# Substitutions in a nanobody against a PqqD family protein

The binder covers a patch of a PqqD family protein from Bacillota where an exposed strand edge runs beside helices bearing both hydrophobic and acidic side chains. Every structure and outcome here comes from computation, and no affinity has been measured.

Target sequence: MRLIEDHILRRVHGNVVLVPLSDNETDFKGMIVLNHSGEFVCRMLQQDTNRERLIEGLALEYEMKPEQVAADLDAFLSELDACHILIR

Starting nanobody: QVQLQESGGGLVQAGGSLRLSCAASGRLSIFSLLGWYRQAPGKERELVATIDSGGITNYADSVRGRFTIARDNAKNTVYLQMNSLNPEDTAVYYCNAIRRGRGLNILFEYWGQGTQVTVSS

Computed backbone of the complex, before any changes:
């Protein structure tokens, strides 16, 4: 899974945001304001990855057990799916 | 998907009034923050006014006392009442809405296409 190429990370006024490129093909034209964990996941999603690697990465970065991060990550990925910006 | 559509812009003489409307394609209750921004030619987009889910408002100093933001949840519409307009208020006015996303404490931010307000002297 990875982000579609029509969406990029930018820093805007101290926040990292995921924004569409001009005239993209998706229905989602808004932007997603990311905290540190959201930014971490979106940077991994710039290349092909999978759920297991994302969970492991978050768990290591924040010194948490995989089961503590899994539900929150799944909810985030479900939001990206609903926006049609996630390639499975 | 959330869509925001502004209306009510136009040409007005200094000292005049306009009311901008922003119609949302969904319920306003999903948004934690609603607002108006403006961008004059050659300038950065700036905050004008916000209103949160509890009805707490905030205004830029340059518009305080002249502009009023309000929300109508029944009509899914946000208003900006602009009084005592001056030429410095000339800009494209943008509706903005923020909702909380599920997971990783993300926010979704939406913008309208903008409506032109021109204040002549």

Numbering is sequential along each chain and follows no antibody scheme. The binder docks mainly through CDR3, which includes positions 99 to 110; the residues it is described as contacting are always the target's. Each variant is built on and compared with the best design so far, called the incumbent.

## Leu104Ile/Tyr110Phe

Leu104 lies against target Ser37, Gly38, Val41, Asp72 and Phe76, while Tyr110 rests on Phe28. The pair brings a large predicted loss and leaves no reliable pose. Branching next to the backbone may suit position 104 poorly, though the missing hydroxyl at 110 could also matter.

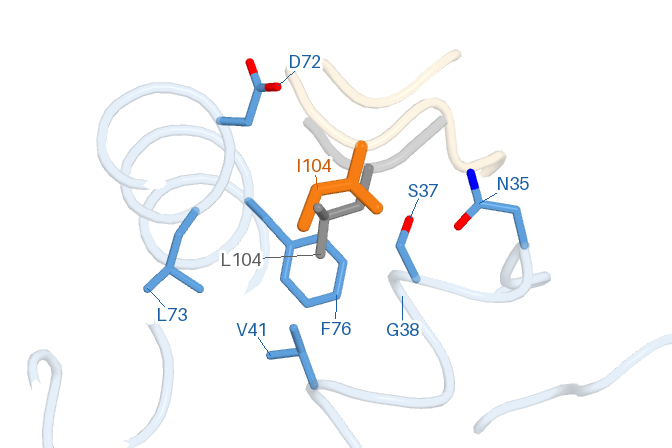
Leu104Ile near target Ser37, Val41 and Phe76, with the old side chain gray, the new one orange and target residues blue. Only one of the repeated predictions is pictured each time, with dashes for its possible hydrogen bonds; the text follows the consensus of the predictions, so the two can differ.

## Asn105Tyr/Leu107Trp

Asn105 grazes target Asn35, and Leu107 both packs against Val33 and pairs with its backbone. Predicted affinity is far lower, with no dependable placement. Two bulky rings may crowd the strand edge.

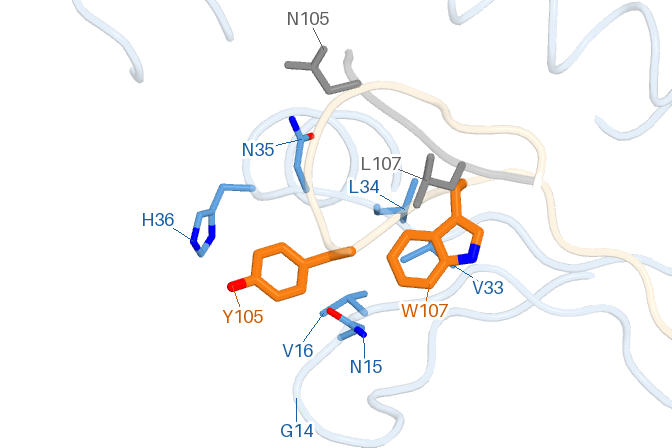
Asn105Tyr/Leu107Trp overlaid on the incumbent's pose, near target Val33 and Asn35.

## Arg102Ile/Leu104Ile

Arg102 forms a salt bridge with target Glu79 and a backbone hydrogen bond with Phe76; Leu104 sits among the helices. The modelled interaction gets much weaker, and the docking is uncertain. Isoleucine at 102 cannot pair with a carboxylate, but Leu104Ile is a suspect again.

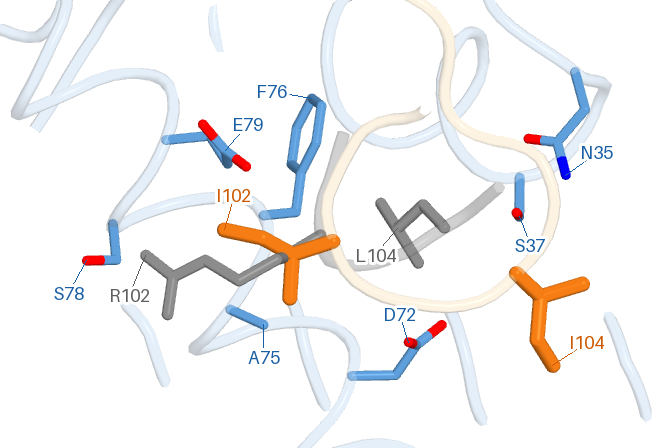
Arg102Ile/Leu104Ile overlaid on the incumbent's pose, near target Phe76 and Glu79.

## Arg102His/Leu104Phe

The same residues change, Arg102 beside target Glu79 and Leu104 against Val41 and Phe76. This variant is predicted to be beneficial and becomes the incumbent.

His102 replaces the salt bridge with a hydrogen bond to Glu79. Phe104 keeps the packing partners of leucine and also reaches Leu58 and Leu73, while binder Ile106 gains contact with Glu79. The ring plausibly fills a hydrophobic pocket more completely, although neither substitution is tested alone.

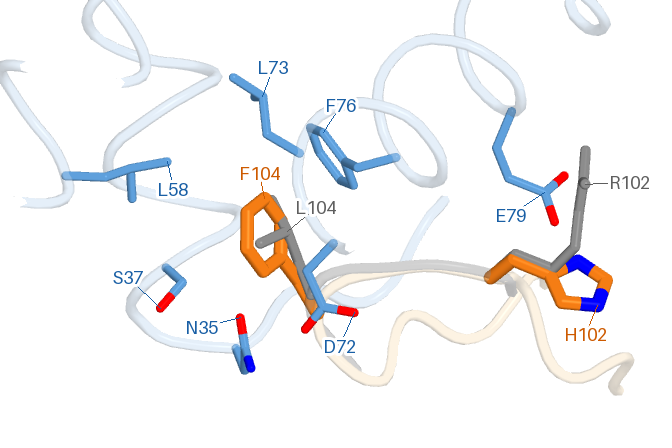
Arg102His/Leu104Phe with target Leu58, Leu73, Phe76 and Glu79.

## Phe104Leu/Ile106Leu

Phe104 occupies that pocket, and Ile106 touches target Ile32, Leu34, Phe76 and Glu79. The result is a steep predicted loss without a trustworthy pose. Leucine at 104 docks in the starting design, so the altered shape at 106, or the combination, may be responsible.

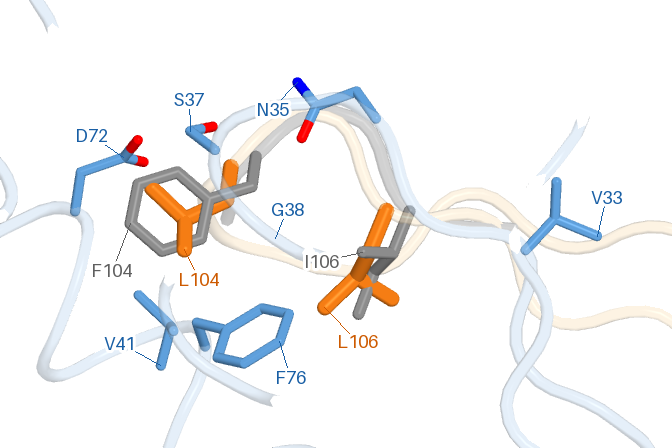
Phe104Leu/Ile106Leu with target Val33, Val41 and Phe76.

## Gly103Trp/Phe104Val

Gly103 skims target Asp72, Ala75 and Phe76, next to the pocket holding Phe104. The variant is predicted to weaken binding severely, and its position is unresolved. Valine is probably too short to fill the pocket, and tryptophan may not fit against the helix.

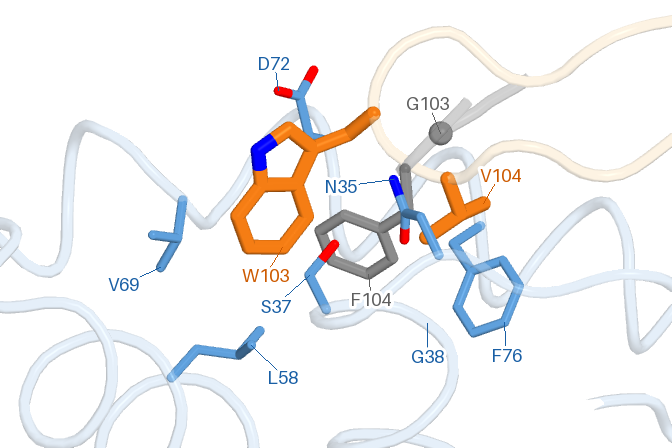
Gly103Trp/Phe104Val with target Leu58, Asp72 and Phe76.

## Gly103Leu/Phe108Arg

Gly103 lies close to the helix, while Phe108 packs against target Ile32, Glu79 and Cys83. Predicted affinity falls sharply and no credible complex emerges. Arginine might pair with Glu79, but it also puts charge on a partly hydrophobic patch, and leucine may crowd position 103.

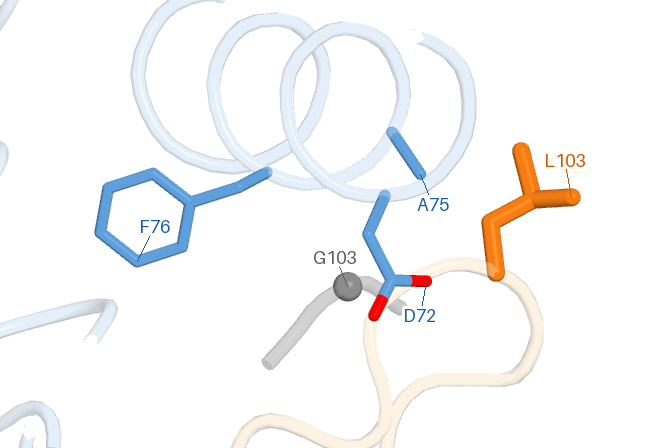
Gly103Leu overlaid on the incumbent's pose, near target Asp72, Ala75 and Phe76.

## His102Asn/Phe108Val

His102 hydrogen-bonds to target Glu79, and Phe108 spans Ile32, Glu79 and Cys83. The pair is predicted to be deleterious, though a pose survives.

Asn102 only brushes Glu79. Val108 touches Phe28 and Ile32 but reaches neither Glu79 nor Cys83, and binder Ile106 loses Ile32 and Phe76. New contacts from binder Gln1 to Ala82 and Gly103 to Asn35 apparently do not make up for the shorter side chains.

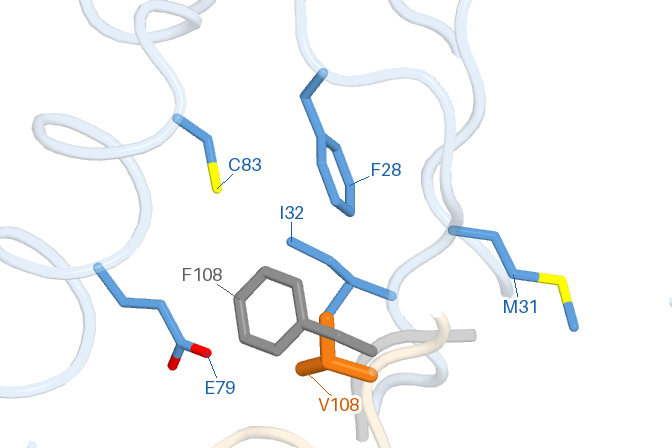
Phe108Val with target Phe28, Ile32, Glu79 and Cys83.

## Phe104Leu/Leu107Lys

Phe104 reaches target Leu58 and Leu73, and Leu107 lies along Val33. The modelled interaction gets far weaker, with no settled pose. Leucine likely gives up depth in the pocket, while lysine brings charge to a nonpolar contact.

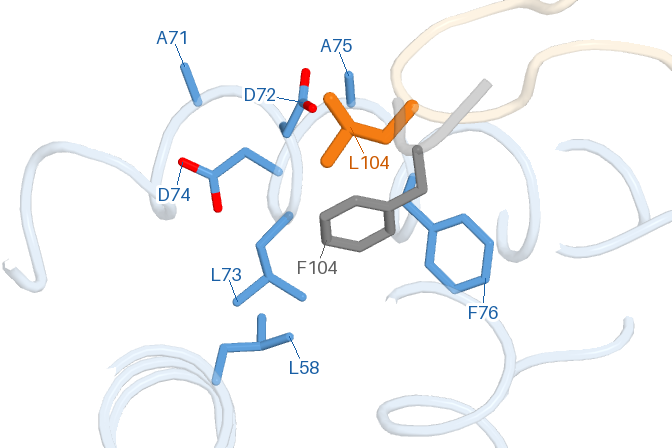
Phe104Leu overlaid on the incumbent's pose, near target Leu58, Leu73 and Phe76.

## Gly101Asp/Ile106Leu

Gly101 makes marginal contact with target Glu79, which Ile106 touches along with Ile32, Leu34 and Phe76. A large predicted loss follows, and the binder cannot be placed reliably. Aspartate may repel Glu79, but Ile106Leu also appears in an earlier large loss.

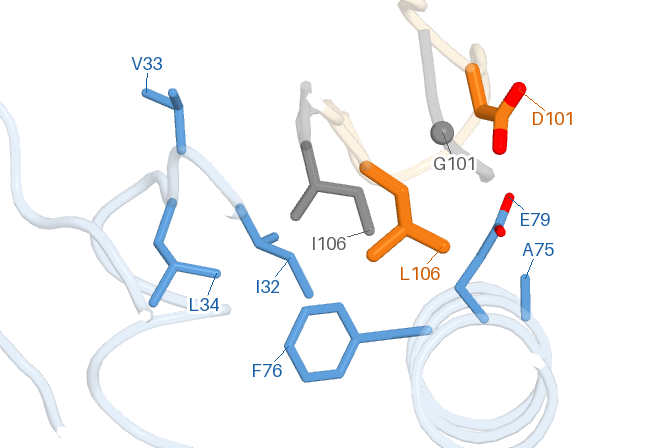
Gly101Asp/Ile106Leu overlaid on the incumbent's pose, near target Ile32, Phe76 and Glu79.

## Phe104Ser/Phe108Ile

Phe104 sits in the helical pocket and Phe108 against target Ile32 and Cys83. Replacing both is predicted to be strongly deleterious, leaving the pose in doubt. Serine would leave the pocket largely empty, and isoleucine lacks the reach of the ring.

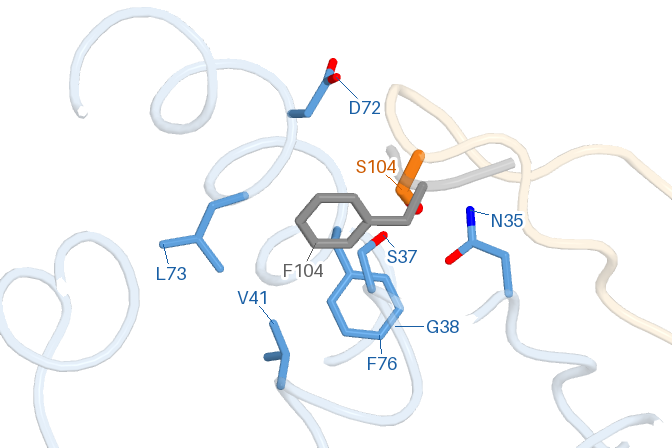
Phe104Ser with target Ser37, Val41, Leu73 and Phe76.

## Gly103Tyr/Phe108Trp

Gly103 borders target Ala75 and Phe76; Phe108 contacts Ile32, Glu79 and Cys83. Predicted affinity is much lower, without a convincing pose. Tryptophan may be too large, yet every side chain tried at 103 accompanies such a loss, suggesting that the loop needs glycine's size or flexibility.

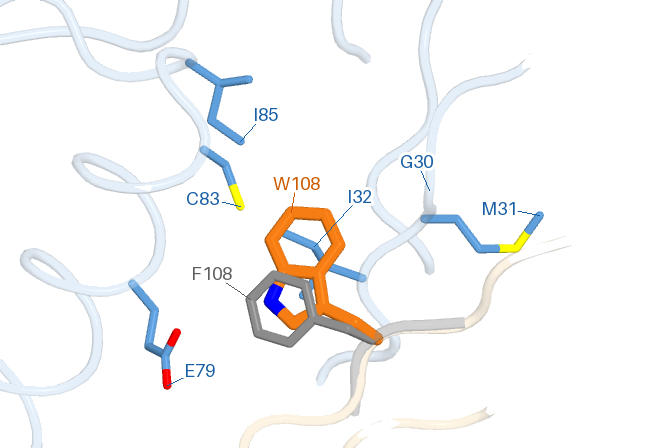
Phe108Trp overlaid on the incumbent's pose, near target Ile32, Glu79 and Cys83.

## Gly101Asp/His102Asn

Both residues face target Glu79, Gly101 loosely and His102 through hydrogen bonds. The variant is predicted to weaken binding greatly, and no firm pose is found. Since His102Asn retains a pose alongside Phe108Val, suspicion falls on the added acid near Glu79.

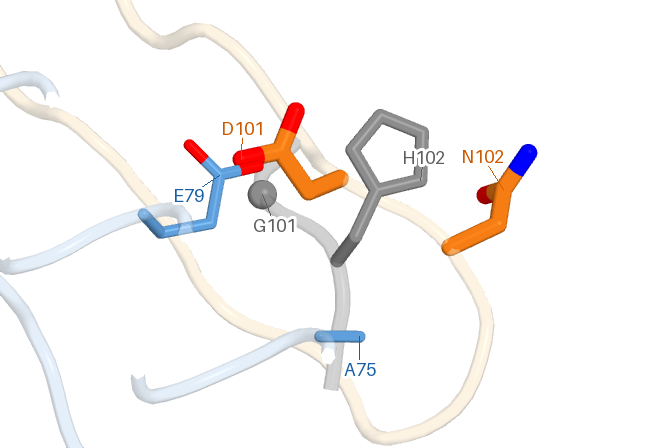
Gly101Asp/His102Asn overlaid on the incumbent's pose, near target Ala75 and Glu79.

## Ile106Met/Leu107Ile

Ile106 lies among target Ile32, Leu34, Phe76 and Glu79, and Leu107 pairs with Val33. The modelled interaction gets stronger, making this the incumbent.

Met106 keeps those partners except Leu34, and Ile107 preserves both the packing and the backbone bond with Val33. Elsewhere, binder Phe104 loses Val41 and Tyr110 loses a contact with Gly30. These contacts do not explain the gain. Methionine's flexibility or isoleucine's preference for strands may help.

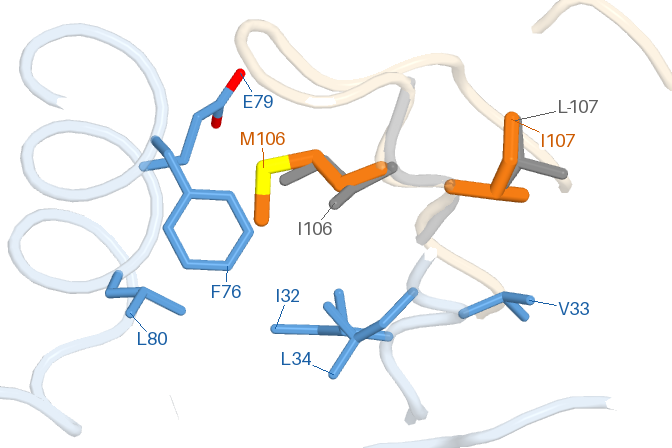
Ile106Met/Leu107Ile with target Ile32, Val33, Phe76 and Glu79.

## Phe104Arg/Phe108Gly

Phe104 packs against target Leu58, Leu73 and Phe76, and Phe108 against Ile32 and Cys83. The predicted loss is large and the docking unreliable. Arginine would bury a charge in the pocket, while glycine removes all side-chain packing at 108.

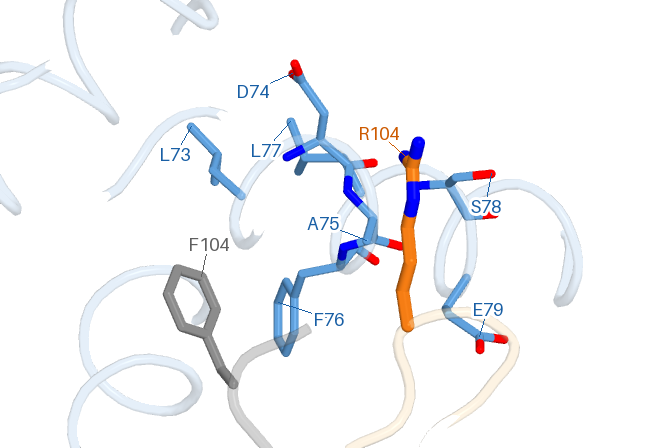
Phe104Arg overlaid on the incumbent's pose, near target Leu73 and Phe76.

## Asn105Glu/Glu109Val

Asn105 lightly touches target Val33 and Asn35, while Glu109 packs on Met31 and pairs with its backbone. Predicted affinity is higher, and the variant takes over as incumbent.

Glu105 and Val109 keep the same contacts, and binder Ile107 loses its packing on Val33, so the contacts offer no clear reason. Valine may suit the strand pairing and the nonpolar Met31 better, but its effect is not isolated.

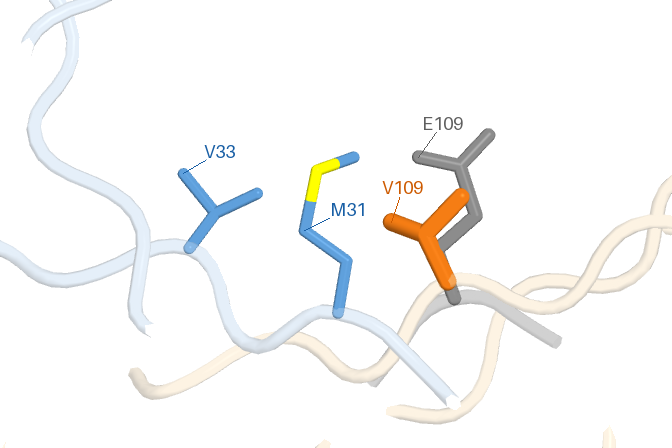
Glu109Val with target Met31 and Val33.

## Gly101Tyr/Glu105Asp

Gly101 sits just beside target Glu79, and Glu105 grazes Val33 and Asn35. The pair is predicted to be highly deleterious and yields no secure pose. Tyrosine, like aspartate, may disturb a turn that relies on glycine at 101, though the shorter acid at 105 could contribute.

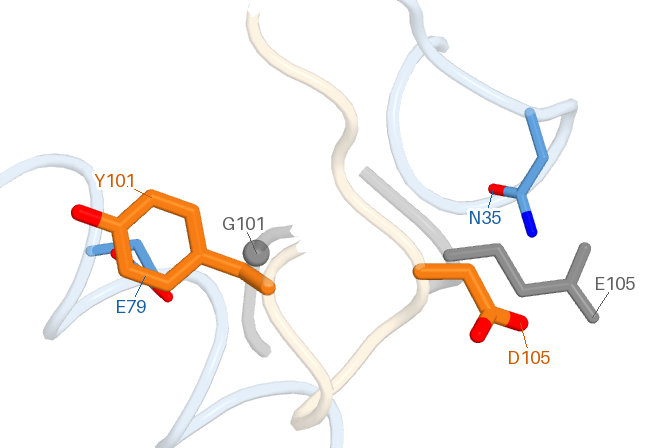
Gly101Tyr/Glu105Asp overlaid on the incumbent's pose, near target Asn35 and Glu79.

## The best design and what the target favors

The best design carries Arg102His/Leu104Phe/Asn105Glu/Ile106Met/Leu107Ile/Glu109Val. It is predicted to bind far better than the start, although its modelled interface is only moderately confident.

Final sequence: QVQLQESGGGLVQAGGSLRLSCAASGRLSIFSLLGWYRQAPGKERELVATIDSGGITNYADSVRGRFTIARDNAKNTVYLQMNSLNPEDTAVYYCNAIRRGHGFEMIFVYWGQGTQVTVSS

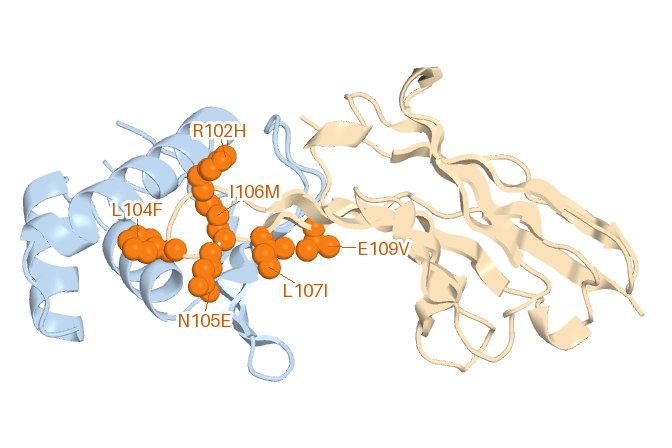
The whole final complex, with the target pale blue, the binder pale orange and side chains that differ from the start as orange spheres.

The predictions favor a CDR3 that packs against the helices and pairs with the exposed strand. Binder position 104 does best with phenylalanine, reaching target Leu58, Leu73 and Phe76. Phe108 covers Ile32 and Cys83, with a flexible hydrophobic Met106 between the two rings. Isoleucine at 107 and valine at 109 suit the backbone pairing with target Val33 and Met31. Target Glu79 takes a salt bridge from binder Arg99 and a hydrogen bond from His102. At the margins, binder Gln1 and Tyr110 rest on target Asp27 and Phe28, and position 105 accepts glutamate.

The predictions also favor keeping glycine at 101 and 103. They argue against small, charged or beta-branched residues at 104, replacing Phe108, leucine at 106, and tryptophan or lysine at 107. Because all substitutions come in pairs, each single-position preference remains an inference.